Comparing minibinder variants against an Alteromonadales orphan protein

The target is an orphan protein from Alteromonadales, or possibly one domain of it.

Target sequence: MLVAHYIDAALNVAKNFEQLDNPLLQEYYLRRTHHEIINKMCDPLTHNAIRKQCLHQLHKPLLALKRFYISHNSRAKFLLLEREARILSHEFNPF

Starting binder sequence: MSEFIGKFFTREEAKKLHAESAREKAVLVEKLKSAGGKEAEELTGMITVLANAIRELAAYLAQ

Computed backbone of the complex, before any changes:
């Protein structure tokens, strides 16, 4: 619930910069959103309910980053992020 | 926070991000002067987000 609202609002910020054709700021906010969700999911002090929400919502910033990096000929950057997310979600699975 | 910026962006990219954040914030501040209601709420939120980014980028660049 709270994680989903954070992600939706954060991705909307990145969307605004897409509309302004500012790819550097768009990348900055997409990466920040993903980074904060990964960090919260992997933090052992984070309550399990929040960690479960992070895992359920992680596909949202990843999908946005996939579209961004593919459209900017940087598929390799996305594949590294996807691999990292898969490893960490398996290692820190709260289920 | 500085770990995030340094991990994903070069110092030159961080300088550009700082300048672009300041420029975009100034544009939104000007628009806010004539905005009301929901538009003013959305502009204020974007201004806040940019102000936070400017602060973090300035701290990183001061290192």
């Amino acid at each position: 619930m709270l994680v989903a609202h954070y992600i939706d609002a954060a991705l909307n910020v990145a969307k605004n910069f897409e509309q302004l054709d500012n790819p550097l700021l768009q990348e900055y906010y997409l990466r920040r959103t993903h980074h904060e969700i990964i960090n919260k999911m992997c933090d052992p002090l984070t309550h399990n309910a929040i960690r479960k929400q992070c895992l359920h919502q992680l596909h949202k910033p990843l999908l946005a980053l996939k579209r961004f990096y593919i459209s900017h000929n940087s598929r390799a950057k996305f594949l590294l992020l996807e691999r990292e997310a898969r490893i960490l979600s398996h290692e820190f699975n709260p289920f | 926070m500085s770990e995030f910026i340094g991990k994903f962006f070069t110092r030159e990219e961080a300088k550009k991000l700082h300048a672009e954040s300041a420029r975009e914030k100034a544009v939104l501040v000007e628009k806010l002067k004539s905005a009301g209601g929901k538009e003013a709420e959305e502009l204020t939120g974007m201004i806040t987000v940019l102000a936070n980014a400017i602060r973090e980028l300035a701290a990183y660049l001061a290192q």

Nothing here has been measured in a laboratory: all structures and effects on binding are computed predictions.

Q: Is the F4N/E24A/V49M candidate predicted to show enhanced affinity over the starting binder?

A: No, diminished. Binder Phe4 lies against target Tyr28, Arg31, Arg32 and His35, whereas Asn4 finds no lasting partner. Binder Ala24 gives up packing against target Phe17 and Leu25, and Met49 stops packing against target Tyr29, though its backbone hydrogen bond survives. Any of these losses could contribute. The starting binder remains the incumbent, the design on which the next candidate is built.

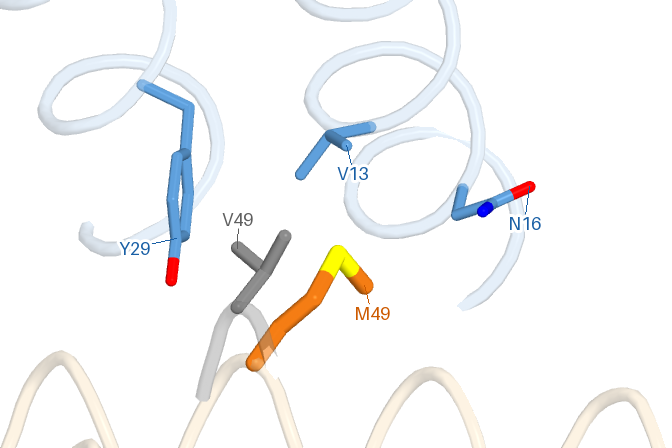
V49M beside target Val13, Asn16 and Tyr29, with the old side chain gray, the new one orange and target residues blue. The close-ups each come from a single predicted structure, whose polar contacts are dashed; some don't hold up in repeat predictions, and the text doesn't count them.

Q: Hypothetically, would L17Y/M46N/A53Y make the incumbent worse at binding or better?

A: Far worse, by prediction. In the incumbent, Leu17 meets target Leu24, Leu25 and Tyr28, Met46 meets target Val13, Asn16 and Phe17, and Ala53 meets target Tyr28. Two bulky tyrosines may crowd the interface, but the candidate cannot be placed reliably, so its contacts are unknown.

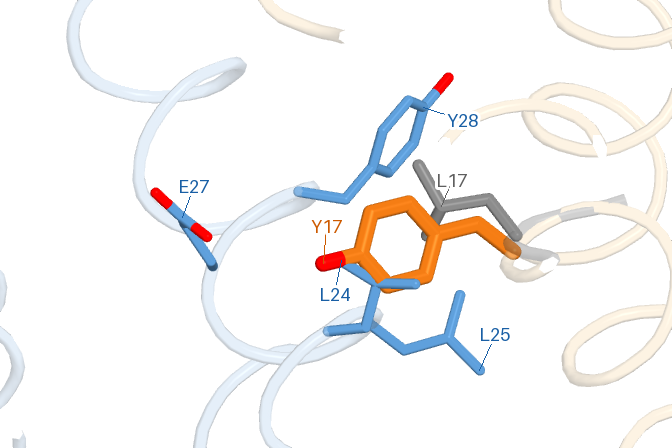
L17Y overlaid on the incumbent's pose, near target Leu24, Leu25, Glu27 and Tyr28.

Q: What's the predicted binding outcome of K7A/F8Y/V49A?

A: A reduction. Removing binder Lys7 breaks a salt bridge to target Glu84, and binder positions 46 and 49 both stop packing against target Val13. Binder Tyr8 keeps the ring contacts with target Arg31 and His35 and adds a hydrogen bond to the latter, apparently without making up the difference.

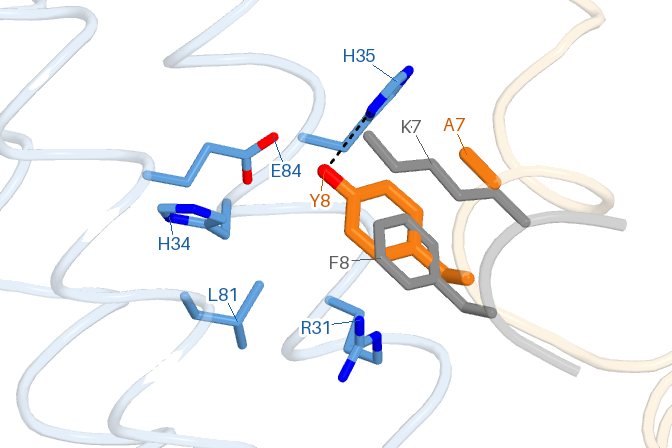
F8Y and K7A with target Arg31, His35 and Glu84.

Q: Does F4S show enhanced modelled affinity over the incumbent?

A: No, diminished. Serine loses the ring's packing against target Tyr28, Arg31, Arg32 and His35, and binder Lys7 loses its salt bridge too. New contacts from binder Phe9 and Glu20 seem a poor substitute for a broad aromatic side chain on the first helix.

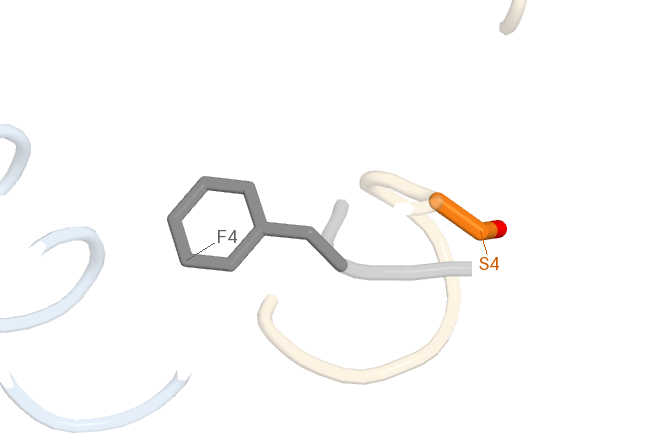
F4S with the old binder overlaid on the new pose and no target residue near enough to draw.

Q: Would V49A be expected to make binding worse or better?

A: Worse. Like valine, alanine on the binder's third helix touches target Val13 and Tyr29 and keeps the backbone hydrogen bond to Tyr29, while binder Leu50 adds another. These contacts do not explain the decline, though valine's two extra carbons may fill the space more snugly.

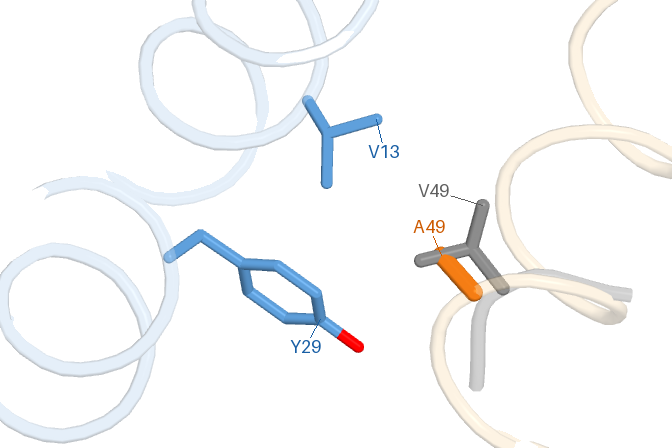
V49A beside target Val13 and Tyr29.

Q: What's the computed binding outcome of L17H?

A: A large reduction. Leu17, on the binder's second helix, nestles against target Leu24, Leu25 and Tyr28. With histidine, no dependable bound arrangement emerges. A polar ring probably suits this greasy patch poorly, since burying its nitrogens without hydrogen-bond partners is costly.

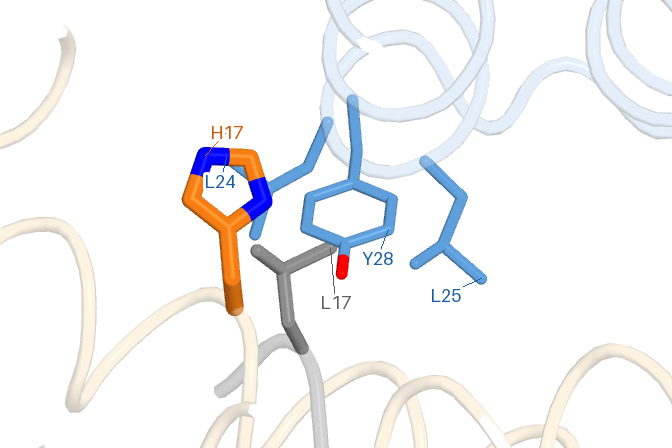
L17H with target Leu24, Leu25 and Tyr28.

Q: Does the L28F candidate show enhanced predicted affinity over the incumbent?

A: Yes, greatly enhanced. Leu28 on the binder's second helix has no consistent contact with the target, but phenylalanine reaches target Leu20. The larger side chain plausibly extends the buried hydrophobic surface. This candidate becomes the incumbent.

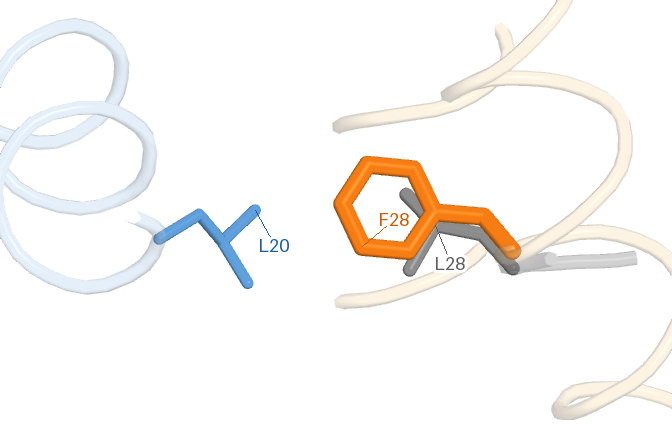
L28F beside target Leu20.

Q: Hypothetically, would F4I make this binder worse or better?

A: Far worse, as modelled. Isoleucine still touches target Tyr28, Arg31, Arg32 and His35, so its partners alone do not explain the drop. A branched side chain may fit these rings and arginines less well than a flat aromatic face does. Farther away, binder Glu24 loses its hydrogen bond to target Asn22 and its packing against target Leu25.

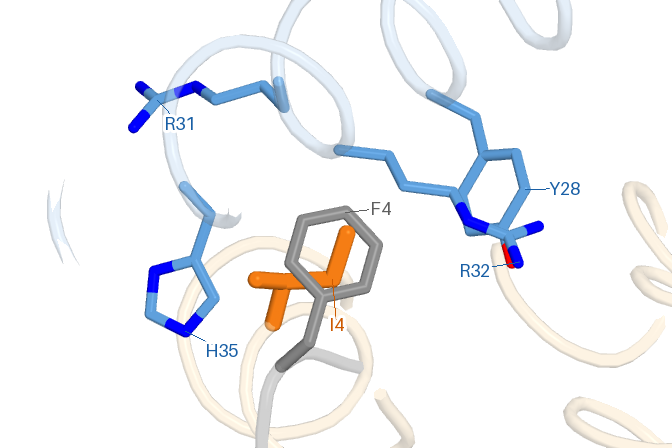
F4I among target Tyr28, Arg31, Arg32 and His35.

Q: What's the expected binding outcome of S21M?

A: No meaningful shift. Binder Ser21 only grazes target Leu25, while methionine settles against target Leu25, Tyr28 and Tyr29. Binder Leu17 loses its own contact with that leucine, so the mutation may simply redistribute packing. The incumbent keeps serine.

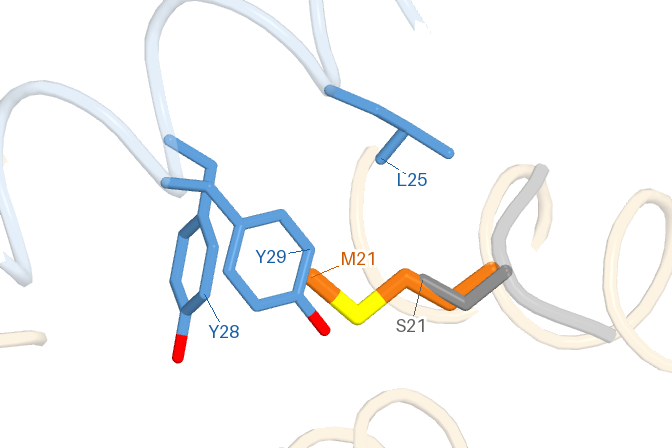
S21M with target Leu25, Tyr28 and Tyr29.

Q: Is affinity predicted to be enhanced by F8Q/M46K/A53W?

A: No, sharply diminished. Binder Gln8 trades ring packing for a hydrogen bond to target Arg31, and Lys46 touches target Asn12 and Val13, leaving Asn16 and Phe17. Binder Trp53 hydrogen-bonds to target Tyr6 and presses against target Ala10, Tyr28, Tyr29 and Arg32. The whole binder shifts, perhaps to accommodate tryptophan, although no single mutation can be blamed.

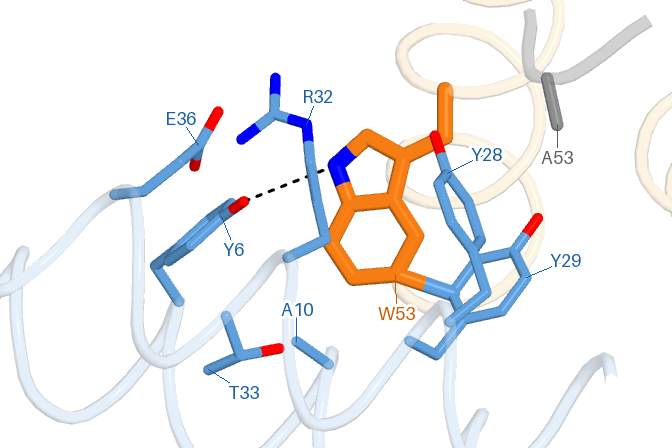
A53W amid target Tyr6, Ala10, Tyr28, Tyr29 and Arg32.

Q: What's the modelled binding outcome of F8N?

A: An improvement. Binder Phe8 rests against target Arg31 and His35. Asparagine lets go of the histidine but stays against the arginine and hydrogen-bonds to it. Its short amide may be well placed to accept a bond from the charged guanidinium group. F8N joins L28F in the incumbent.

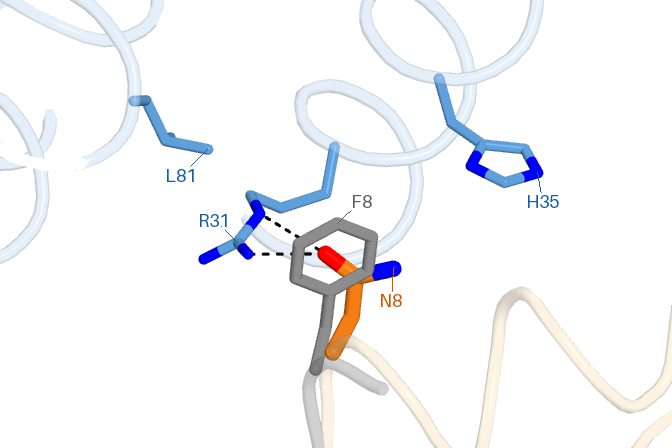
F8N with target Arg31, His35 and Leu81.

Q: Would F4R/S21I/M46T make predicted binding worse or better?

A: Far worse. The candidate has no trustworthy docked position. It replaces binder Phe4, the lightly engaged Ser21, and Met46, which lies against target Val13, Asn16 and Phe17. An arginine near target Arg31 and Arg32 could be repelled, but the three effects cannot be separated.

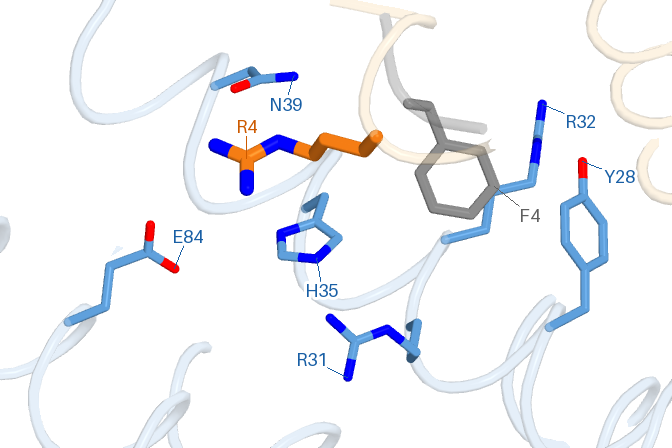
F4R near target Tyr28, Arg31, Arg32 and His35.

Q: Does K16E/E24L/M46A show enhanced computed affinity over the incumbent?

A: Yes, enhanced. Binder Glu16 touches target Leu24, as lysine did. Binder Leu24 keeps glutamate's contact with target Phe17, but not with Leu25, and binder positions 20 and 24 lose their hydrogen bonds to target Asn22. Binder Ala46 gives up methionine's packing and merely brushes target Ala9, Asn12 and Val13. Leucine may be a better neighbor for an aromatic ring than a carboxylate is, but the gain belongs to the set. All three mutations pass into the incumbent.

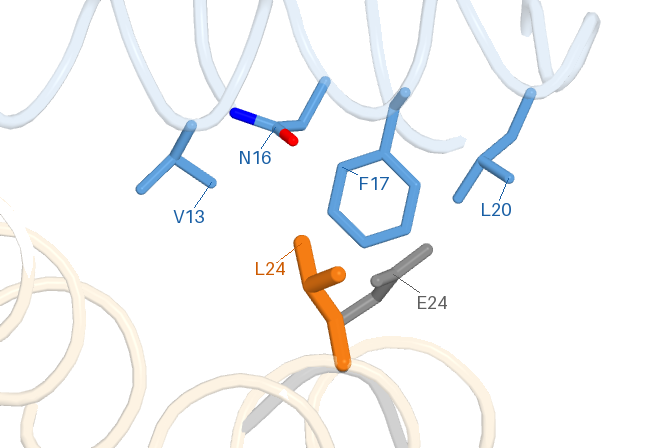
E24L near target Val13, Asn16, Phe17 and Leu20, with the old binder overlaid on the new pose.

Q: Hypothetically, would F9D/E20R/E56S leave binding worse or better?

A: Far worse is the prediction. The incumbent's loop residue Phe9 covers target Leu24 and Tyr28, its Glu20 touches target Leu25, and its Glu56 forms a salt bridge with target Arg32. The candidate's placement is too uncertain to give contacts. Putting charge on a hydrophobic patch and removing a salt bridge are both plausible costs.

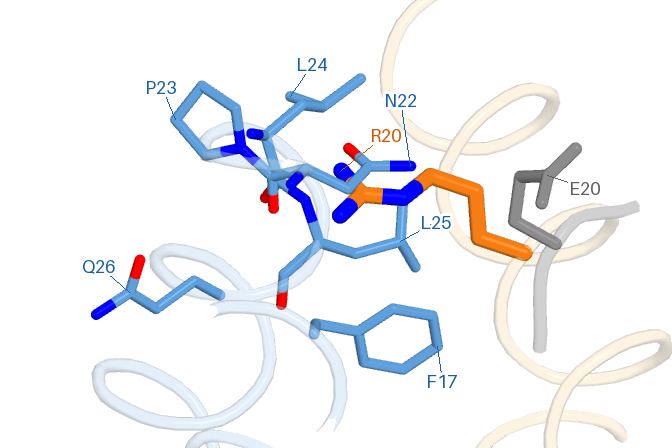
E20R overlaid on the incumbent's pose, near target Phe17, Asn22, Leu24 and Leu25.

Q: What's the predicted binding outcome of E20G/K31R/E56D?

A: No meaningful shift. Binder Asp56 preserves both the salt bridge to target Arg32 and the closeness to the like-charged target Glu36. Binder Gly20 only skims target Phe17 and Leu25, and neither lysine nor arginine at binder position 31 holds a contact. The incumbent stands.

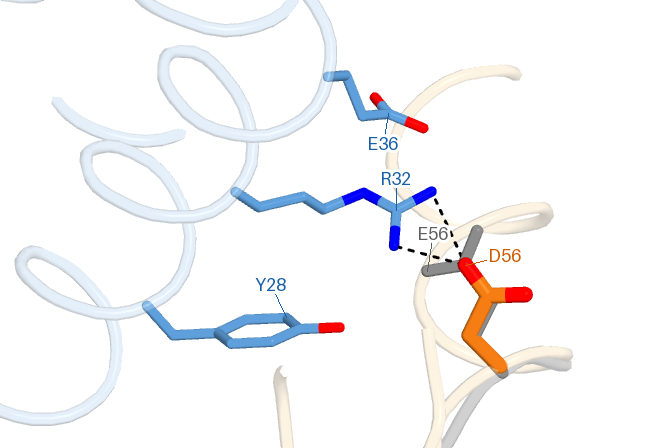
E56D with target Tyr28, Arg32 and Glu36.

Q: Is F28M expected to show enhanced affinity over the incumbent?

A: No, comparable. In this incumbent, binder Phe28 lies against target Asn16, and methionine does likewise. Reach may therefore matter more here than aromaticity. Phenylalanine is retained.

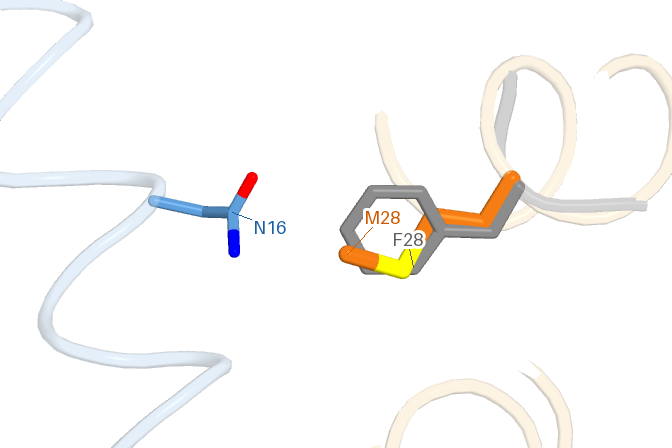
F28M beside target Asn16.

Q: Would S21G make modelled binding worse or better?

A: Neither better nor worse. Binder Ser21 now hydrogen-bonds to target Tyr29, whereas glycine makes only glancing contact with target Phe17, Leu25 and Tyr29. That bond seems to add little net benefit. The incumbent is unchanged.

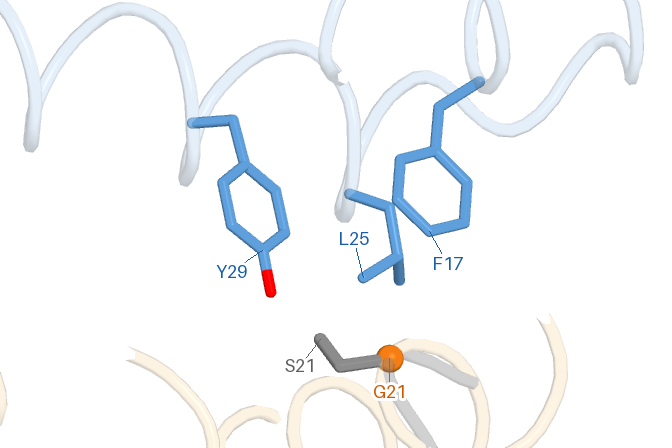
S21G with target Phe17, Leu25 and Tyr29.

Q: What's the computed binding outcome of L57S?

A: A large reduction. Leu57 on the binder's third helix leans on target Tyr28, and serine makes no lasting contact. The binder shifts, its Met1 leaving target Arg32 and His35 and its Glu13 leaving target Leu24. Although other contacts form, leucine's nonpolar bulk appears important for seating the binder.

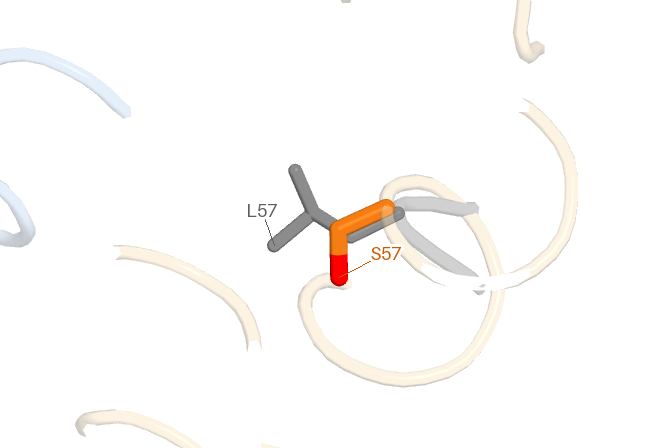
L57S with the old binder overlaid on the new pose and no target residue within drawing range.

The best design overall carries F8N/K16E/E24L/L28F/M46A and is predicted to bind far better than the starting binder, with a confidently modelled interface.

Final sequence: MSEFIGKNFTREEAKELHAESARLKAVFVEKLKSAGGKEAEELTGAITVLANAIRELAAYLAQ

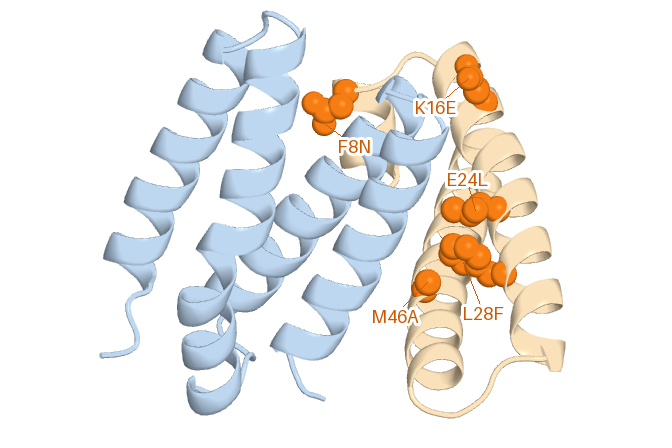
The whole final complex, with the target pale blue, the binder pale orange and side chains that differ from the start as orange spheres.

The predictions favor a binder that covers target Leu24, Leu25 and Tyr28 with hydrophobic side chains, notably binder Leu17 and Leu57 and probably Phe9. They also favor aromatic Phe4 against target Tyr28, Arg31, Arg32 and His35, and valine over alanine at binder position 49, facing target Val13 and Tyr29.

Around this core, they favor a long nonpolar side chain, phenylalanine or methionine, at binder position 28, and binder Asn8 as a partner for target Arg31. Binder Glu16, Leu24 and Ala46 are favored as a group. A small residue at binder position 53 and an acid at 56, facing target Arg32, look worth keeping, though that evidence comes only from combined mutations. The changes to avoid on the binder are removing the ring at 4, putting polar residues at 17 or 57, and shrinking 49. Extra contacts alone, as with methionine at 21, need not improve predicted binding.